A phenylalanine on a loop sits at the heart of this site on glutathione transferase from the spider mites (Tetranychidae). Several side chains of an 82-residue helical minibinder gather around its ring.

Target sequence: MAPVIGYWKLRALVEPIILTLEQAKVSYDIRGYNLGDAPDFDKSDWLNEKNNLGLDYPNLPYYLDGDLKITQTLAILRYLARKHDLGPKDEQETIRSDMVEQGAYEVLLALFRAWYAFSDEQFKLNLTQLVPYLVEKLVHTENVLGANKFILGDRVTYVDFLLYSTLDYIRLFKPSLMDPHENLKSYLDRIEALPEIDKYLKSEGYSRFPITGTMAKWGNVKSHEPY

Starting binder sequence: SEPSPYLQLMNLLADAYKQLSPESQERLSRLYLPGYEPDEDPAYNALSQITLDLFDLMNESDEEIAAYLERVEREIDEAFSR

Structure prediction before any mutation:
């Protein structure tokens, strides 16, 4: 039986998991849950199943692989990395991989927390603080990549897909932030040029939006103008 | 239809936010950035934790959000003198 990914019908945390599976050429199924619009934000599609899947920590995203049932995005990514040889192979690579994983995930969560504002007023103020933060983090990220083709050298691993998703969301949100970072733009191109990634990004299973849930202030609709 | 507990929480936060000082409002806008630091202002602290949770609360049940809403409402009421 093919493994199953469960998530809302949106990109957010599931995209790096999908990219990792695609690179590994894994045949998988997606259980996409419907999330209703305001004012209800109807979650019944997920909630009717949440406690019936045998998950130790019921949450989204989840990954079912035979008897194995995993939640937590980074736990899923690390499992896939080990299973499909898309992770670090020695102590030095593990140290670098762990550092980049945590750094990319921190930025990713900062995006979502800024976009999941409770009002339009808060959202507009959030963006004035988000932009300088991203300017700084893009410099850090470009320095970490350095002259490497991928984070761990010549082979692509799961941290590249986590970082790609983070950078892609930044690029979709405010593409001008990428202008001074030719090395990062080339890095995104290299990942998009990977045969299995290129195939996925051109497939009917991929859409740039929505990135976020219906309650978010940005990324929550099928088409967005950049900031 | 009746607004979800999630939307009710958003509305409570929006109303409480308007009562914060401009300094506290600006600090809240930086909260999602790493390096969160608690403040002596109980209203700021109450709102800051809730703001961090909104993304995660997308996955939680209406009962859990409603219980959270009730607790938050008390904390905010205590933080703001009437």
């Amino acid at each position: 039986m093919a493994p199953v990914i469960g998530y809302w019908k949106l990109r957010a945390l599931v995209e790096p998991i999908i990219l990792t599976l695609e690179q590994a050429k894994v045949s998988y199924d997606i259980r996409g849950y419907n999330l209703g619009d305001a004012p209800d934000f109807d979650k019944s599609d997920w909630l009717n199943e949440k406690n019936n899947l045998g998950l130790d920590y019921p949450n989204l995203p989840y990954y079912l692989d035979g008897d194995l049932k995993i939640t937590q995005t980074l736990a899923i990514l690390r499992y896939l990395a080990r299973k499909h040889d898309l992770g670090p192979k020695d102590e030095q690579e593990t140290i670098r991989s762990d550092m980049v994983e945590q750094g990319a995930y921190e930025v990713l969560l900062a995006l979502f927390r800024a976009w999941y504002a409770f009002s339009d007023e808060q959202f507009k103020l959030n963006l004035t603080q988000l932009v300088p933060y991203l300017v700084e983090k893009l410099v850090h990220t470009e320095n970490v990549l350095g002259a490497n083709k991928f984070i761990l050298g010549d082979r692509v691993t799961y941290v590249d897909f986590l970082l790609y998703s983070t950078l892609d969301y930044i690029r979709l949100f405010k593409p001008s932030l990428m202008d001074p970072h030719e090395n990062l733009k080339s890095y995104l191109d290299r990942i998009e040029a990977l045969p299995e990634i290129d195939k996925y990004l051109k497939s009917e299973g991929y859409s740039r939006f929505p990135i976020t849930g219906t309650m978010a202030k940005w990324g929550n609709v099928k088409s967005h103008e950049p900031y | 239809s009746e607004p979800s507990p999630y939307l009710q929480l958003m509305n409570l936060l929006a109303d409480a936010y308007k009562q914060l000082s401009p300094e506290s409002q600006e600090r809240l806008s930086r909260l999602y950035l790493p390096g969160y630091e608690p403040d002596e202002d109980p209203a700021y602290n109450a709102l800051s934790q809730i703001t961090l949770d909104l993304f995660d609360l997308m996955n939680e049940s209406d009962e859990e959000i409603a219980a959270y809403l009730e607790r938050v409402e008390r904390e905010i009421d205590e933080a703001f003198s009437r």

All structures here are computed, and every statement about binding comes from a prediction of the interface, with nothing measured.

That phenylalanine is target F118, and at the start it meets binder M10, L13, A14 and Y17 from helix 1, L28 from helix 2 and L54 from helix 3. On one flank, binder S4, Y6 and L7 engage the target loop containing P39, D40 and F41, while binder F55 and M58 lie against target Y116. On the other, helix 2 and the loop after it follow the target helix bearing L125, Q129 and Y133. Each variant is made from the current lead, initially this design, and compared with it. Mutations are always in the binder.

Variant 1 combines Y6T, T51F and F55M, and it underperforms badly in silico. Binder T6 keeps the tyrosine's contacts with target F41 and M215 and adds a hydrogen bond to K43. Binder F51 presses against target F118 and Q122, which the threonine only grazes, while M55 retains target F112 and Y116 but loses target L13. Nearby, binder L54 comes away from F118. The new ring may crowd its neighbor, but the loss cannot be assigned to any one mutation.

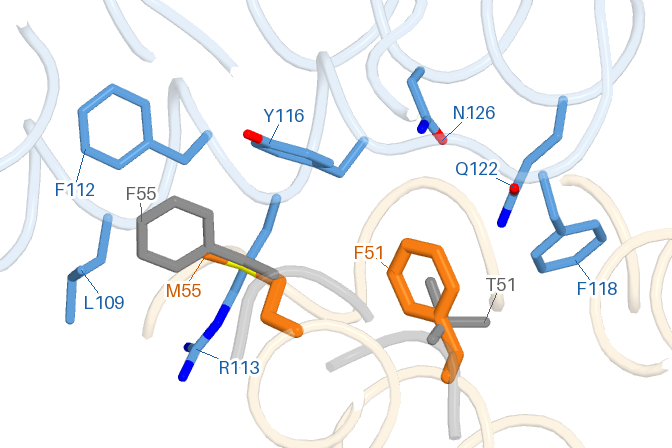
F55M and T51F near target F112, Y116, F118 and Q122, with old side chains in gray, new ones in orange and target residues in blue. Throughout, dashed lines are the polar contacts of just the one model drawn; the text follows the consensus of the predictions, so the two can differ.

Variant 2, Y6H, leaves predicted affinity about the same. Histidine covers target F41 and M215 as tyrosine does and also forms a hydrogen bond to target K43. A smaller ring seems adequate here, and the added bond brings no evident benefit, perhaps because water already satisfies the lysine. Y6 stays.

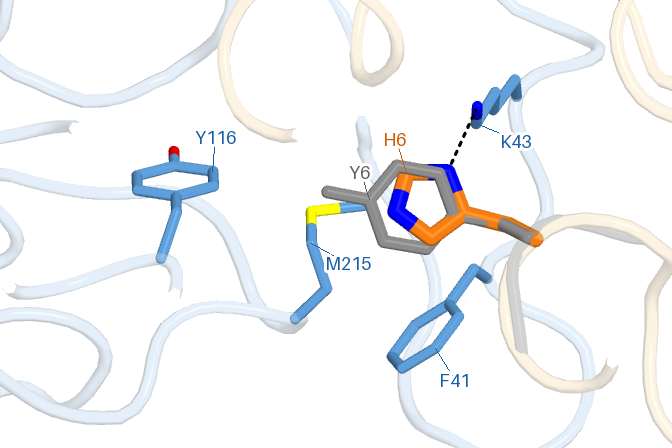
Y6H with target F41, K43, Y116 and M215.

Variant 3 makes E26D in helix 2 and performs on a par with the current lead in silico. Glutamate skims target L125 and Q129, and the shorter aspartate skims only Q129. Keeping the charge at so marginal a contact apparently changes little, and the mutation is not adopted.

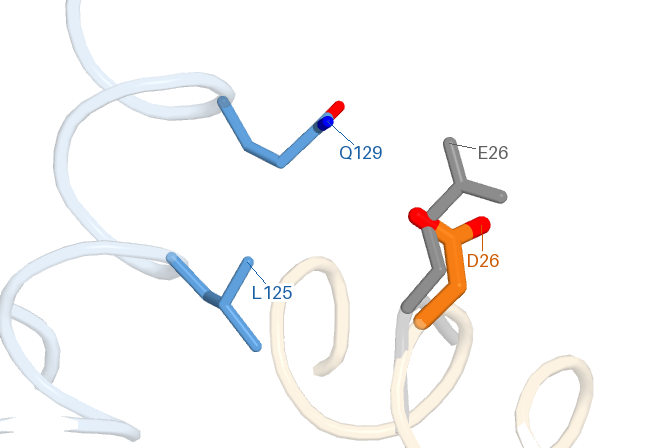
E26D beside target L125 and Q129.

Variant 4 introduces Y32A, with little expected effect on affinity. In the loop after helix 2, the tyrosine lies against target A110, R113, A114, N126 and L130, hydrogen bonding to the backbones of N126 and L130. Alanine retains only R113. However, binder S29 gains a hydrogen bond to target N126, and binder L33 reaches Q129, which may compensate. A long contact list need not make a residue indispensable. The current lead keeps Y32.

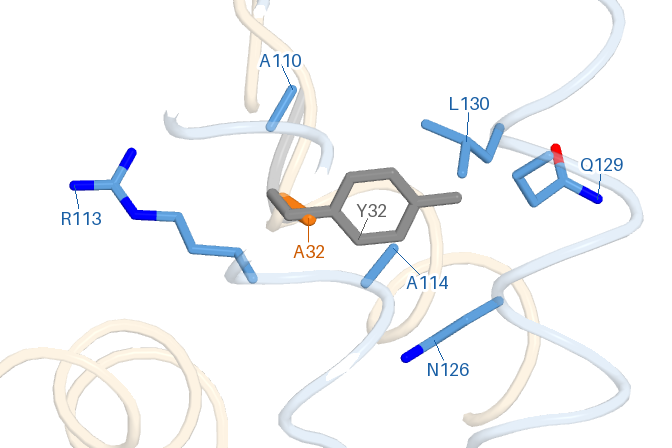
Y32A among target A110, R113, A114, N126 and L130.

With L52M in helix 3, variant 5 roughly matches the current lead in silico. Either side chain only brushes target R113. A salt bridge appears between binder E64 and target K50 without a discernible advantage, and L52 remains.

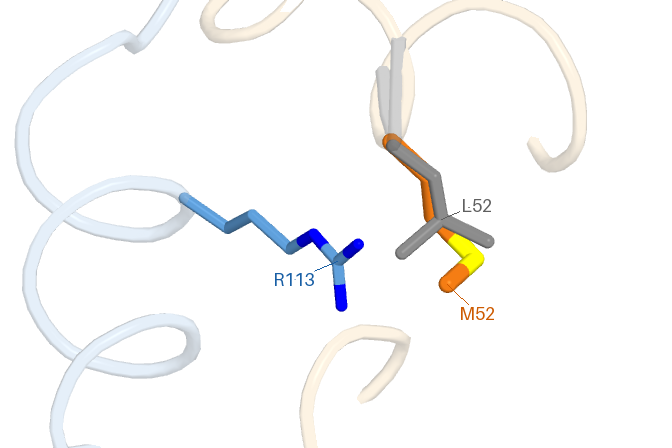
L52M next to target R113.

Variant 6 carries S4F, Y6I and Y32T and is expected to reduce affinity sharply. Binder F4 still touches target D40 but lacks the serine's backbone hydrogen bond with P39. Binder I6 keeps target M215 and loses F41, as does binder L7 lose its hold on that ring. Binder T32 reaches only target R113 and A114. Since alanine is tolerated at position 32, the loosened grip on the target's P39 to F41 loop is the likelier cause, though this is not isolated.

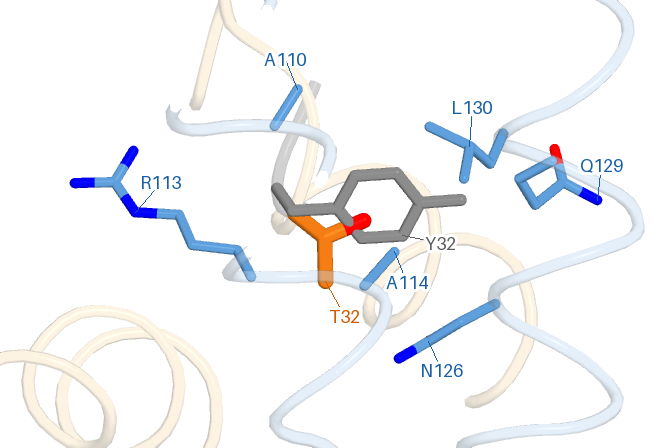
Y32T with target A110, R113, A114, N126 and L130.

Variant 7, the single mutation L13F, underperforms by a wide margin in silico. Leucine contacts target F118, and phenylalanine contacts both F118 and Q122. Yet although binder I50 also gains F118, binder Y17 loses it, and binder Y6 loses target F41. The inference is that the space around F118 is already well filled, so extra bulk disturbs the seating of helix 1.

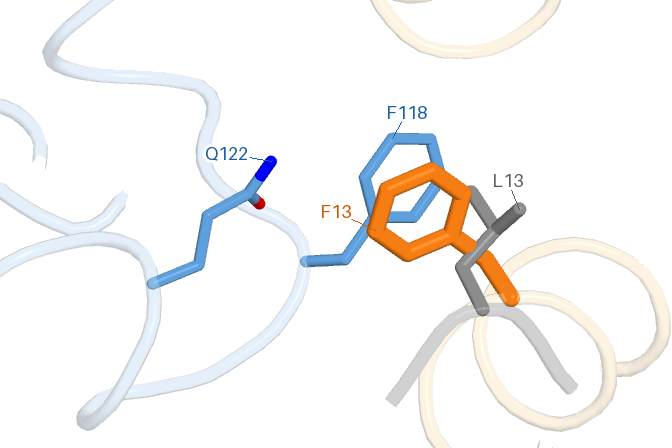
L13F beside target F118 and Q122.

In variant 8, L7E is expected to reduce affinity. Glutamate still lies against target P39 and F41, and binder M10 even gains a contact with F41. Chemistry offers a better explanation than the contacts do: proline and phenylalanine present nonpolar rings that suit leucine and give a carboxylate little in return for the water it sheds.

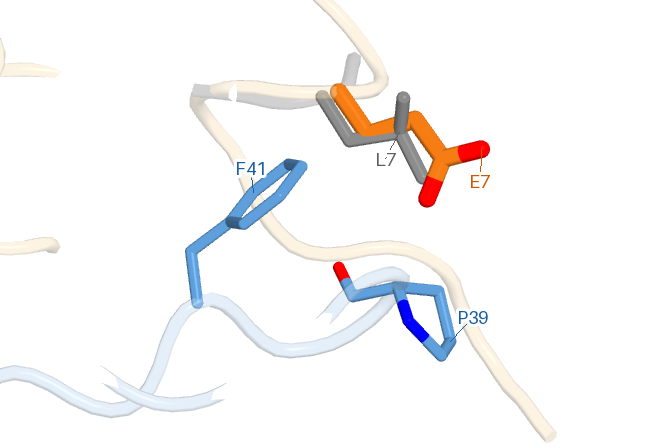
L7E against target P39 and F41.

Variant 9 brings together Y17F, L47V and N59S, and it outperforms the current lead in silico. Binder F17 keeps target F118, E121 and Q122 and adds L125, a plausible partner for a ring without a hydroxyl. Binder position 47 has no lasting target contact before or after. Binder N59 hydrogen bonds with target W8, W46, N59 and L60, whereas S59 merely grazes target K43, L47 and K50. Elsewhere, binder F55 gains target R113 and binder L33 gains Q129, while Y32 sheds some contacts. F17 is an appealing explanation, but the credit belongs to the set, and all three mutations enter the current lead.

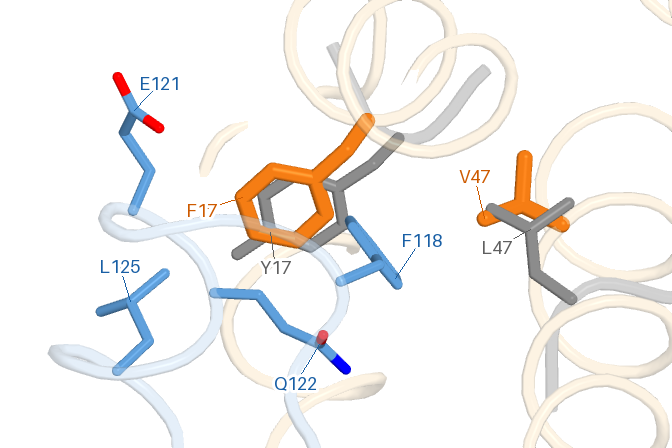
Y17F and L47V, shown with target F118, E121, Q122 and L125.

Variant 10 makes L7A, E26A and L33I, and a large reduction in affinity is expected. Binder A7 keeps target F41 but no longer reaches P39, A26 loses a faint touch on target Q129, and I33 holds target Y133 without Q129. Binder F55 also parts from target R113. Thinner contact on both flanks probably matters, although the individual shares are unknown.

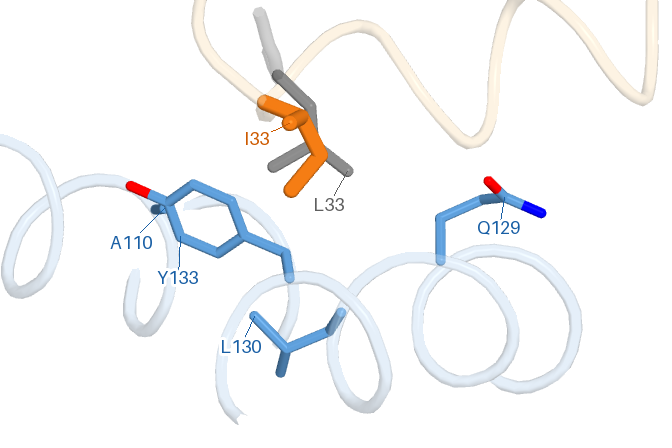
L33I near target A110, Q129, L130 and Y133.

Variant 11, with F17Q, V72I and D77E, underperforms in silico. Binder Q17 retains target F118 but gives up E121, Q122 and L125. Positions 72 and 77 in helix 4 make no persistent target contact in either form. Suspicion therefore falls on position 17, where a flexible amide replaces a broad ring, though effects within the binder cannot be excluded.

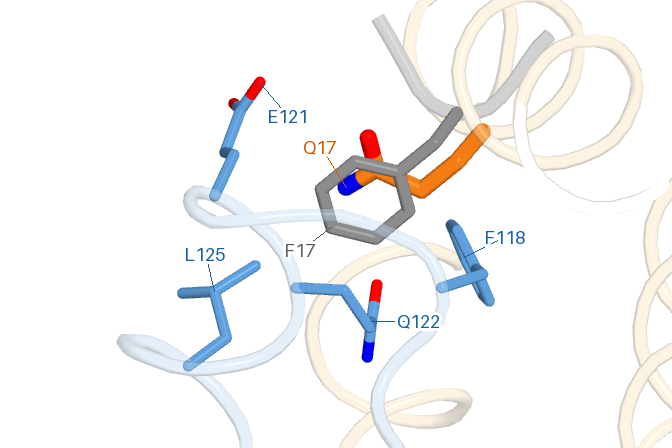
F17Q with target F118, E121, Q122 and L125.

Variant 12 is M58A alone, which is expected to reduce affinity greatly. At the end of helix 3, methionine rests against target Y116 and M215. Alanine preserves the M215 contact and the backbone hydrogen bond to target K43, but it cannot reach Y116, and binder F55 loses target R113. A long, pliable, sulfur-containing side chain suits an aromatic surface, and that reach appears important here.

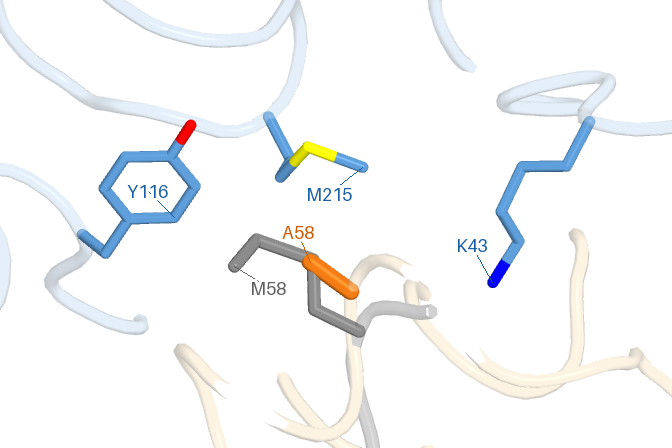
M58A beside target K43, Y116 and M215.

Variant 13 introduces E26V and outperforms the current lead in silico. Where glutamate just brushes target Q129, valine lightly touches both L125 and Q129, and binder R30 gains a hydrogen bond to Q129. Removing the acid may free R30, one helical turn away, to face the target. This would fit the neutral result for E26D, which keeps the charge, while E26A cannot be judged apart from its companions. V26 joins the current lead.

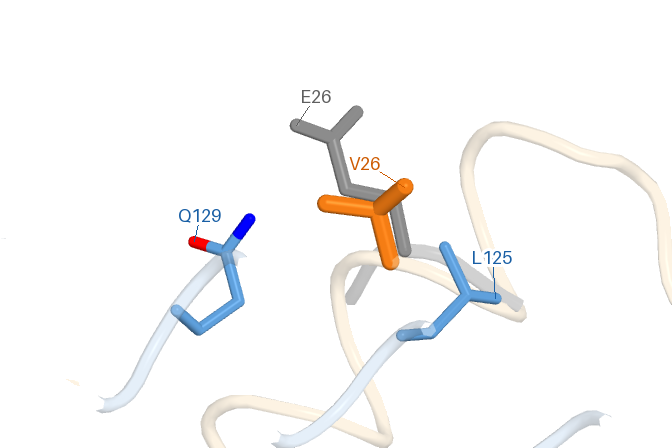
E26V beside target L125 and Q129.

For variant 14 the mutation is L33M, and it is expected to reduce affinity. Methionine keeps the leucine's contacts with target Q129 and Y133 and adds L130, while binder S29 gains Q129. The contacts do not explain the decline, though ordering a more flexible side chain in a loop may carry a cost.

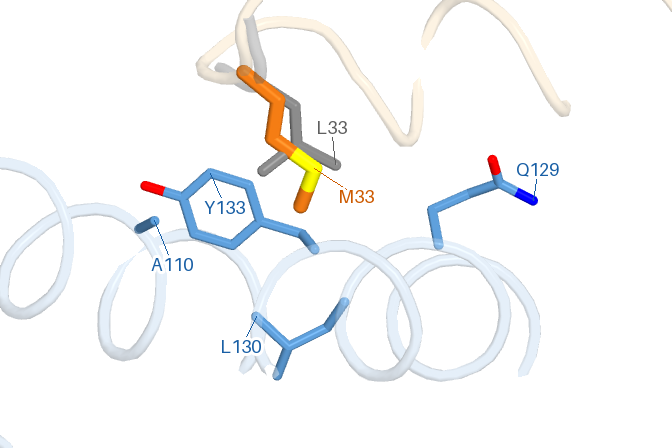
L33M among target A110, Q129, L130 and Y133.

Variant 15 groups Q19K, L33M and M58A and strongly underperforms in silico. Binder position 19 stays out of regular contact with the target, M33 touches target Q129 and Y133 as leucine does, and A58 again misses target Y116. Both L33M and M58A are unfavorable alone, so the result says little about Q19K.

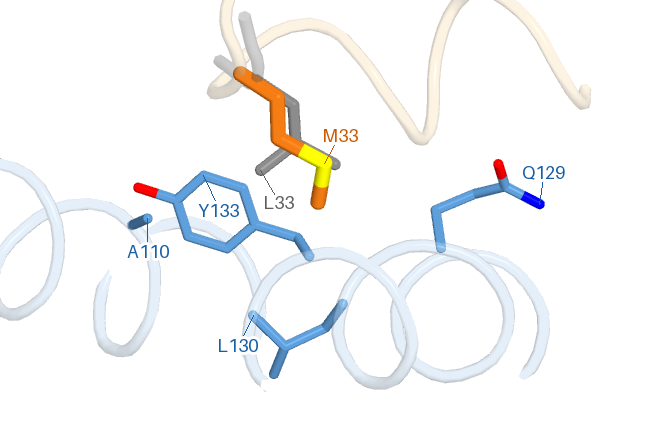
L33M in variant 15, with target A110, Q129, L130 and Y133.

In variant 16, Y44P is expected to reduce affinity steeply. Neither residue has a stable contact with the target, but position 44 lies in helix 3, and proline lacks the backbone amide hydrogen that helices use. A distorted scaffold is a reasonable inference. Contacts shift at a distance, with binder R30 losing its hydrogen bond to target Q129 and binder M58 gaining target W8.

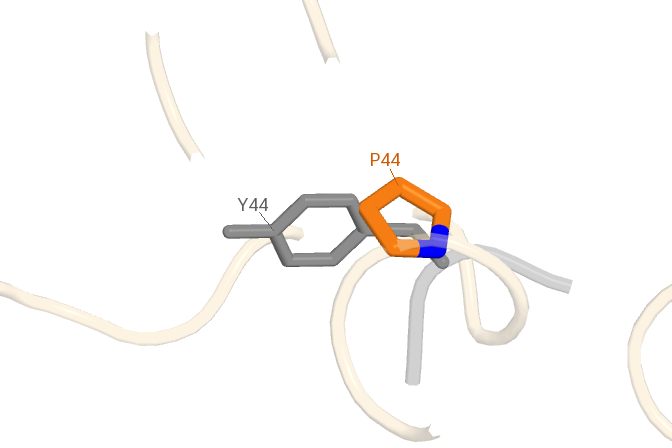
Y44P, with no target residue near enough to be drawn.

Variant 17 contains Y32L, T51S and M58A, and it underperforms heavily in silico. In the current lead, binder Y32 rests only on target R113, and leucine does the same. Binder T51 now lies against target F118, a contact that serine loses. Binder A58 lacks both target Y116 and the backbone hydrogen bond to K43. M58A could account for a drop this large, leaving the cost of the other mutations uncertain.

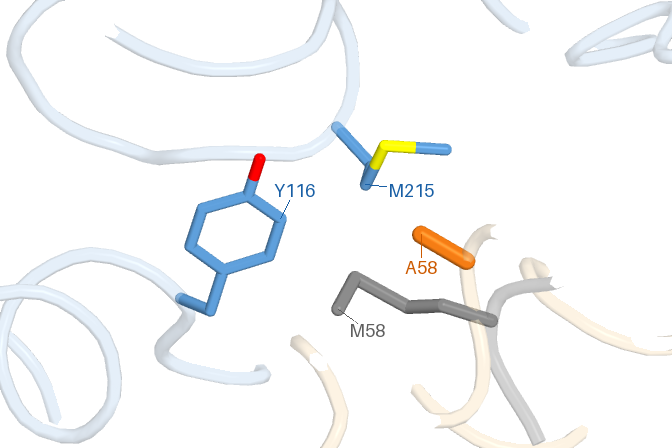
M58A in variant 17, with target Y116 and M215.

Variant 18 combines R30Y, D56L and S59A and is expected to reduce affinity severely. In the current lead, binder R30 contacts and hydrogen bonds to target Q129, D56 has no regular target partner, and S59 makes only glancing contacts. The variant cannot be placed reliably on the target, so its new contacts are unknown. Losing the arginine may contribute, but that remains conjecture.

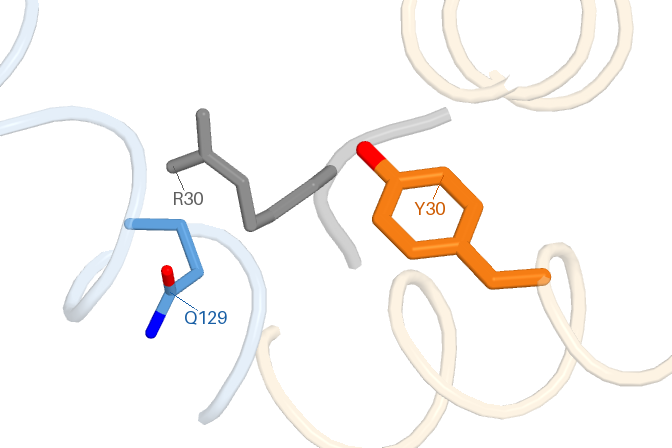
R30Y near target Q129, with the variant laid onto the pose of the current lead.

The best design overall is variant 13, carrying Y17F, E26V, L47V and N59S. It far outperforms the starting design in silico, and its interface is predicted with confidence.

Final binder sequence: SEPSPYLQLMNLLADAFKQLSPESQVRLSRLYLPGYEPDEDPAYNAVSQITLDLFDLMSESDEEIAAYLERVEREIDEAFSR

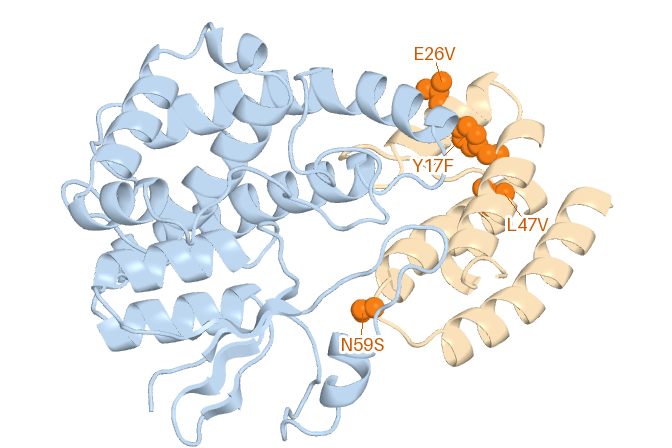
The whole final complex, with the target in pale blue, the binder in pale orange and side chains that differ from the start as orange spheres.

The predictions favor a snug, largely nonpolar collar around target F118, built from binder M10, L13, F17, L28, T51 and L54. Leucine is preferred to phenylalanine at position 13, and a ring appears useful at 17, although that evidence comes from combined mutations. Target Y116 calls for the long side chain of binder M58, with F55 alongside. At the target's P39 to F41 loop, the favored arrangement is a nonpolar leucine at binder position 7, tyrosine or histidine at 6, and an intact backbone hydrogen bond from S4. Binder E60 adds a salt bridge to target K50.

Along the target helix from L125 to Y133, the predictions favor valine over an acid at binder position 26, an R30 that hydrogen bonds to target Q129, and leucine over methionine at 33, while position 32 tolerates alanine in the starting design. They disfavor extra bulk beside target F118, a negative charge against P39 and F41, truncation of binder M58, and proline at position 44 of helix 3.